# Side-chain substitutions in a minibinder against dTMP kinase

The target was a eukaryotic dTMP kinase.

Target sequence: MCFPNRKTPIGNAIDLYLRRQLELSDEAVHRLFSANRWEMAQAIVEDLRSGTTIVCDRYAFSGVAYSAAKGLDFTWCQSPDRGLPCPDGIFFLHIDEKVGASRSNFGDERYENAQMQARVRTQFKDRRLRDSVNWRDVDGARDIEEIHAEIRNAVEPIRLEDQENRQRPIKRLWVS

Starting binder sequence: MSRLVRSVIEFLVPLAREGGDRVKVERDPESDDPAFLLLSSFDEDDDSSLIADIALWVKRKPPR

This is the structural model for those sequences.
Amino acid sequence: MCFPNRKTPIGNAIDLYLRRQLELSDEAVHRLFSANRWEMAQAIVEDLRSGTTIVCDRYAFSGVAYSAAKGLDFTWCQSPDRGLPCPDGIFFLHIDEKVGASRSNFGDERYENAQMQARVRTQFKDRRLRDSVNWRDVDGARDIEEIHAEIRNAVEPIRLEDQENRQRPIKRLWVS
Amino acid sequence: MSRLVRSVIEFLVPLAREGGDRVKVERDPESDDPAFLLLSSFDEDDDSSLIADIALWVKRKPPR
Repeated sequence: MCFPNRKTPIGNAIDLYLRRQLELSDEAVHRLFSANRWEMAQAIVEDLRSGTTIVCDRYAFSGVAYSAAKGLDFTWCQSPDRGLPCPDGIFFLHIDEKVGASRSNFGDERYENAQMQARVRTQFKDRRLRDSVNWRDVDGARDIEEIHAEIRNAVEPIRLEDQENRQRPIKRLWVS
Repeated sequence: MSRLVRSVIEFLVPLAREGGDRVKVERDPESDDPAFLLLSSFDEDDDSSLIADIALWVKRKPPR
């Protein structure tokens, strides 16, 4: 399977950027990923209303966290995604980097990765992300069965609310 | 993105289908961002993307 063969002009631009065939400033990249999410927005709403549940590997929260970790203003980072469909829940998976990762290894890529990871983790702690959605921190360093059990427990009340309120609105990101 | 994210998504799909839901899995292109991939590229056996957010929307209509 050819992945990803982008089907839209925005998707194609992202593909070129990821292949390093297109140079973009941090601000331009941020807006490009946001625009691609907006291309999905109507389909998300339509799918939900037709009885389709959606699971998405990353969403606007990563977009904000990574751009802010690069030094872009946090509120500015939120603004392009304001009004996108808000998920019913976010599972934030995390694994603590083990203490053995050497920062004395001469500034290699692992050192830069560790610093960037720490900055991104700090951005994900910001209440402007965490308080805006049904957020669950999930420690990924546990047995997979424990992780699955926690996820089941978090999903059950969301599904009960759906069963009890068939007119449940689709909330929108960061609109107040 | 790492084996952990895949495992969680593969758990979420049948869990959501328990009530007869159709389930769609999407992938934000940002999961392929070079900065993000660099965080995950050193430890495939640890499945060591150190962080990920997985978004869930539950359907608004019962299945037909």

All structures and binding outcomes described here were predicted by computation, not measured.

Step 1. R27F+R60Y made the modelled interaction much weaker than that of the starting design, the initial reference. Binder R60, in a loop, had formed a salt bridge with target D88 and hydrogen bonds to the R168 and P169 backbones. Tyrosine gave these up and lay against target D162 and Q163, while F27 still touched target D57. The lost arginine network was a plausible cause, although neither substitution was tested alone.

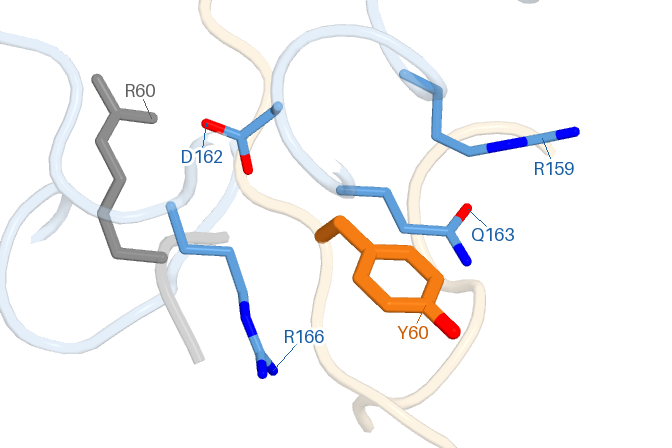
R60Y near target D162 and Q163, with the old binder laid onto the new pose, the old side chain gray, the new one orange and target residues blue. Each close-up shows one of several predicted models, with close polar atoms joined by dashes; the text goes by what most predictions agree on, which may be fewer bonds.

Step 2. F36V+A52V brought a large predicted loss. In the binder's second helix, F36 had rested on target R58 and Y66, whereas valine only grazed R58. On the second strand, V52 kept its backbone pairing with target L93 and added contact with R58. Either lost packing or added bulk could have been responsible.

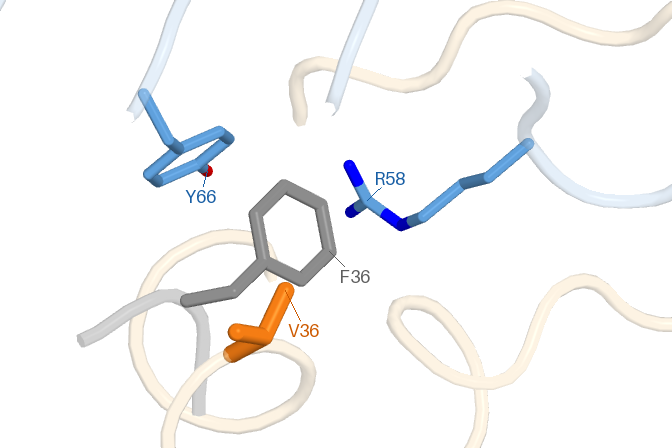
F36V with target R58 and Y66.

Step 3. With I51K+K61D, the modelled interaction weakened sharply. Binder I51, on the second strand, had contacted target F92, H94, V120, R121 and F124; lysine retained only F92 and H94. At loop position 61, a marginal contact with target R49 became closer. Placing a charge in the largely nonpolar site of I51 seemed the likelier fault.

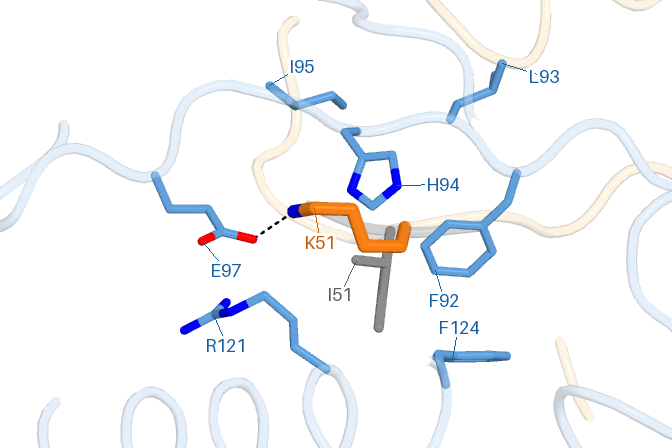
I51K with target F92, H94, R121 and F124.

Step 4. S31A+L38E gave a predicted gain and became the reference. Alanine in the binder loop lay against target R58, as serine had. Helical residue 38 left target N113 and, as glutamate, scarcely reached Q117. Elsewhere, binder I9, D33 and S49 gained contacts with target D57, Y17 and E97, respectively. The substituted residues' own contacts did not explain the gain.

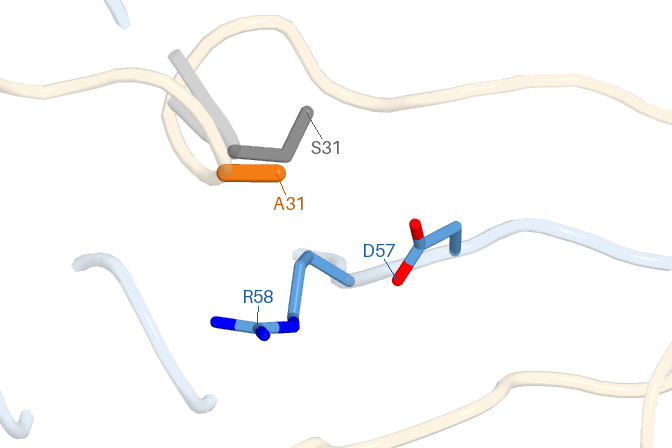
S31A with target D57 and R58.

Step 5. S48R left predicted binding essentially unchanged and was not retained. The binder's loop serine had only brushed target I95, and arginine skimmed I95 through K98 without settling into a firm contact.

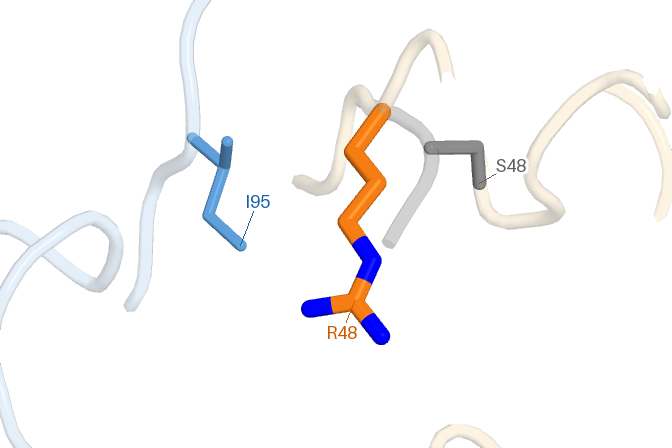
S48R with target I95.

Step 6. F36V, this time alone, strengthened the modelled interaction and joined the reference. After step 4, binder F36 had lain against target Y66, K70, M116 and V120. Valine kept Y66 and reached R58, which also gained a salt bridge with binder D53. The smaller side chain may have let this region settle better. The loss in step 2 therefore probably reflected A52V or the different background.

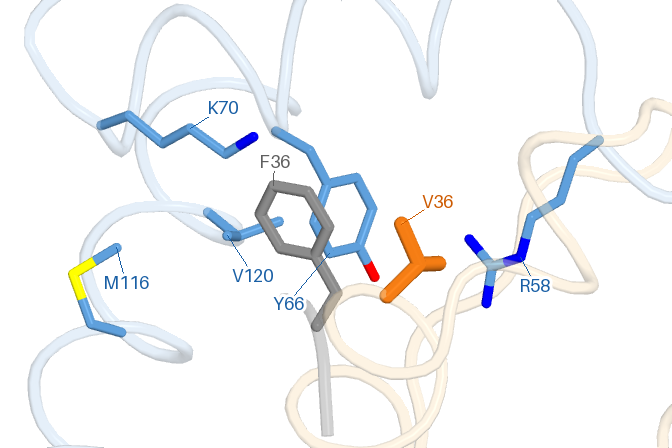
F36V with target R58, Y66, K70, M116 and V120.

Step 7. A predicted loss followed F11E+S49G. Binder F11, in the first helix, had covered target H148, I151 and R152. Glutamate hydrogen-bonded to H148 and paired with R152, but I151 was abandoned and binder E18 lost its own R152 salt bridge. Glycine at loop position 49 exchanged serine's contact with target E97 for backbone hydrogen bonds to I95, D96 and R121. The new polar contacts apparently failed to offset lost packing or added flexibility.

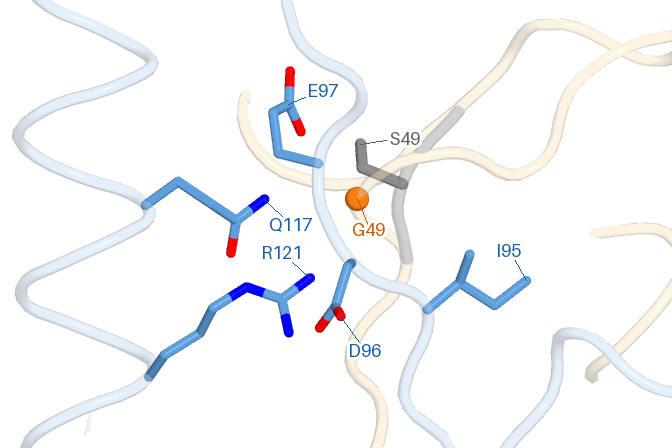
S49G with target I95, D96, E97, Q117 and R121.

Step 8. The modelled interaction became far weaker with V23Y. Binder V23, on the first strand, had lightly touched target T52, T53 and V55, while tyrosine pressed against T53 alone. The contacts explained little, though a large ring may have fitted poorly beside the paired strands.

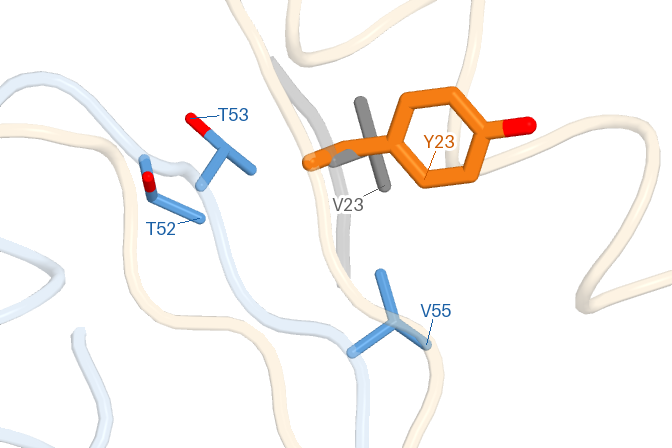
V23Y with target T52, T53 and V55.

Step 9. I54E produced a large predicted loss. This binder strand position kept its backbone pairing with target F91, but glutamate now lay against L93 and the acidic D57. Charge repulsion, together with the cost of stripping water from a carboxylate, was the likely explanation.

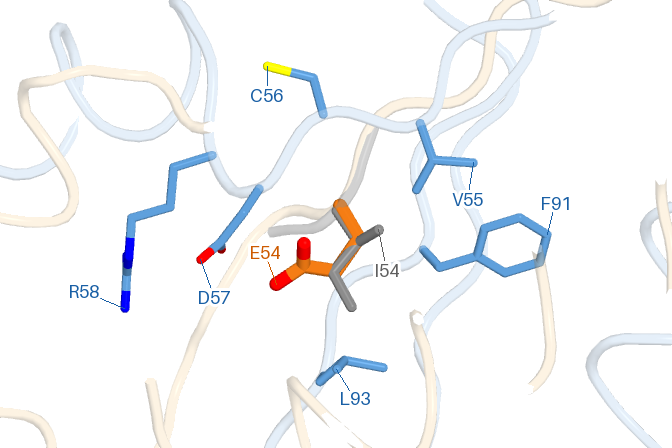
I54E with target D57, F91 and L93.

Step 10. D28N weakened the modelled interaction. The binder's loop aspartate had formed a salt bridge with target R37 and touched R58 and Y59. Asparagine kept the backbone pairing with target D57 and added a hydrogen bond to the R58 backbone, but lost R37 and Y59. Because the two side chains are similar in shape, the negative charge appeared to matter.

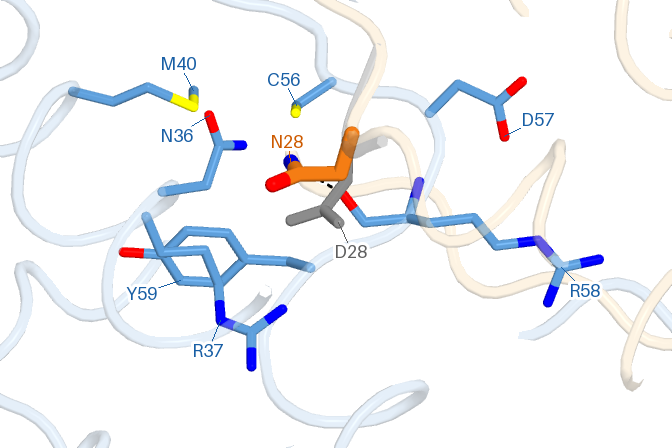
D28N with target R37, D57, R58 and Y59.

Step 11. L39V+F42A yielded no clear predicted gain or loss and was set aside. In the binder helix, valine preserved leucine's contacts with target Y66, N113 and M116 and added packing against Q117. Alanine in the adjoining loop lost all of phenylalanine's steady contacts, with target E97, N113, A114 and Q117. Either these contributed little or valine compensated.

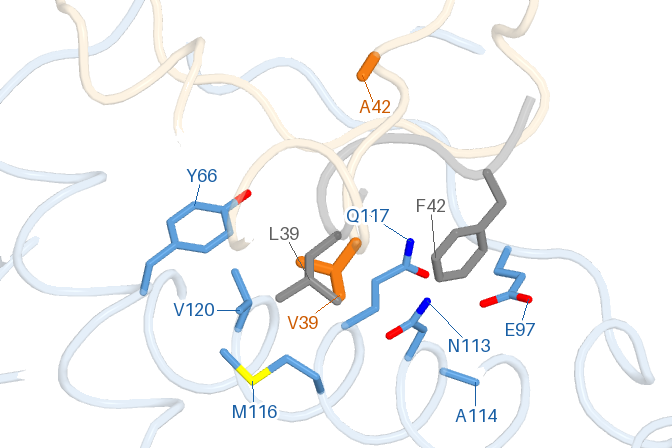
L39V+F42A with target Y66, E97, N113, A114, M116 and Q117.

Step 12. A31D left the modelled interaction much weaker. Like alanine, the binder's new aspartate touched target R58, and it even formed a salt bridge there, but it also approached the like-charged D57. Repulsion or crowding presumably outweighed the ion pair at a site that had accommodated small, neutral serine and alanine.

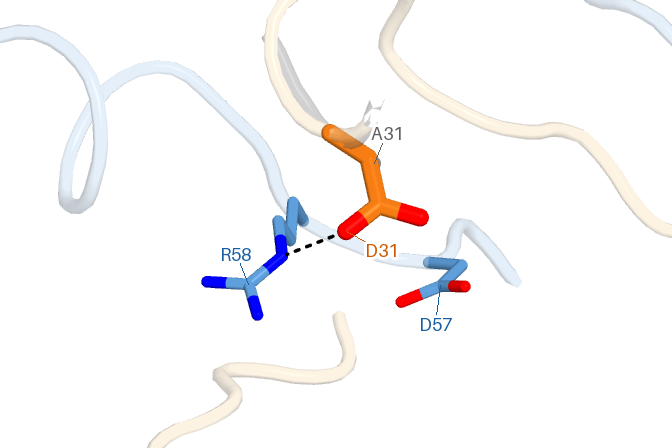
A31D with target D57 and R58.

Step 13. K59L resulted in a predicted loss. Leucine in this binder loop preserved lysine's contacts with target G51 and T52 and its backbone hydrogen bond to T53. The salt bridge with target D162 disappeared, suggesting that packing alone could not replace the positive charge.

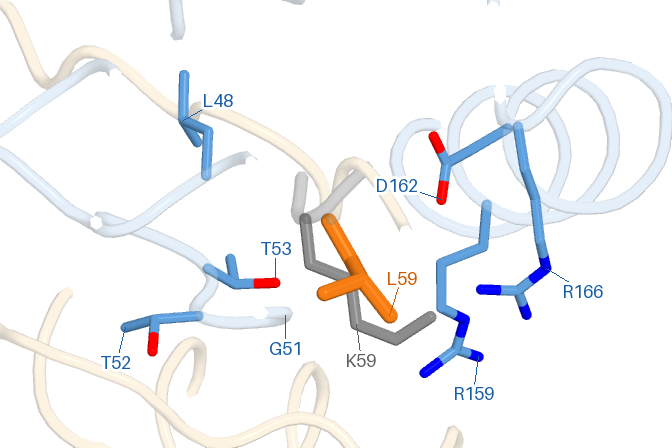
K59L with target G51, T52, T53 and D162.

Step 14. The modelled interaction also weakened with R27Q. In the reference, binder R27 on the first strand formed a salt bridge with target D57. Glutamine stayed in contact but offered a neutral hydrogen bond, probably a poorer match for the carboxylate.

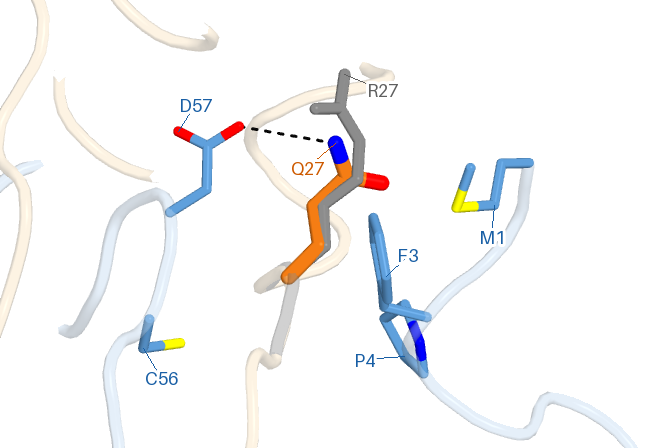
R27Q with target D57.

Step 15. G19Q made little difference to predicted binding and was not carried forward. At the end of the binder's first helix, glutamine lay against target R159, which glycine had hardly reached. The added contact seemed to be worth little.

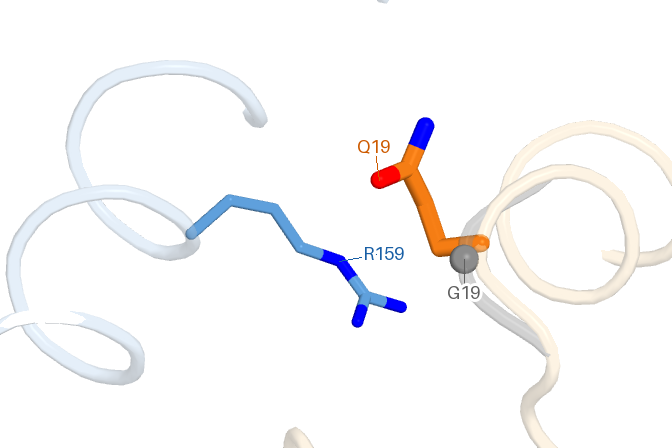
G19Q with target R159.

Step 16. P29H led to a predicted loss. Histidine touched the same target residues as the binder's proline, I14, F33 and N36, so its contacts did not account for the result. Proline's rigid, nonpolar ring may have held the loop in a favorable shape.

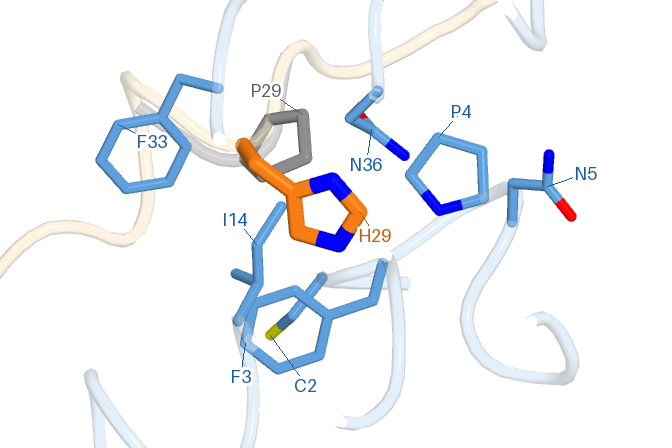
P29H with target I14, F33 and N36.

The best design was the reference from step 6, carrying S31A+F36V+L38E. Its modelled interaction was much stronger than that of the starting design, and its interface was predicted with confidence.

Final binder sequence: MSRLVRSVIEFLVPLAREGGDRVKVERDPEADDPAVLELSSFDEDDDSSLIADIALWVKRKPPR

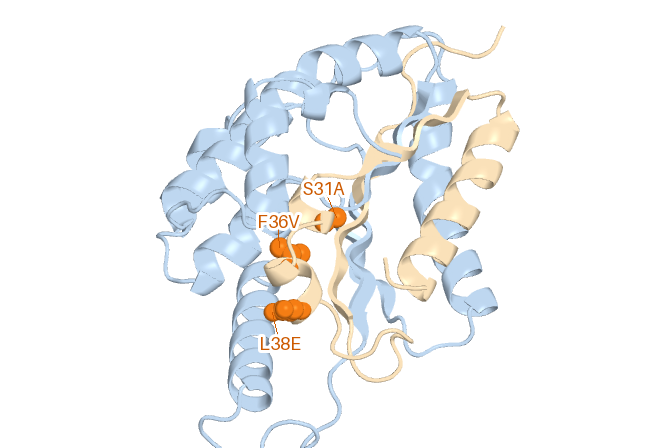
The final complex, with the target pale blue, the binder pale orange and the side chains that differ from the start as orange spheres.

The predictions favored a binder whose strands paired with the target backbone along T53 to D57 and G89 to I95. Around that framework, they favored nonpolar residues at binder positions 51 and 54, a compact valine at 23 and proline at 29. Binder F11 covered target I151 and W57 lay against L48, Y59 and P87, although F11 was changed only in a pair and W57 never. Near target R58, the best combination was small and neutral, with alanine at binder position 31 and valine at 36.

Charge was favored in specific places: binder R27 against target D57, binder D28 against target R37, binder K59 against target D162 and, less certainly, binder R60 against target D88. Binder positions 19, 42 and 48 appeared tolerant. The predictions argued against neutralizing those salt bridges, adding acidic residues beside target D57, placing a large ring at binder position 23 and, more tentatively, trading nonpolar packing for charged contacts.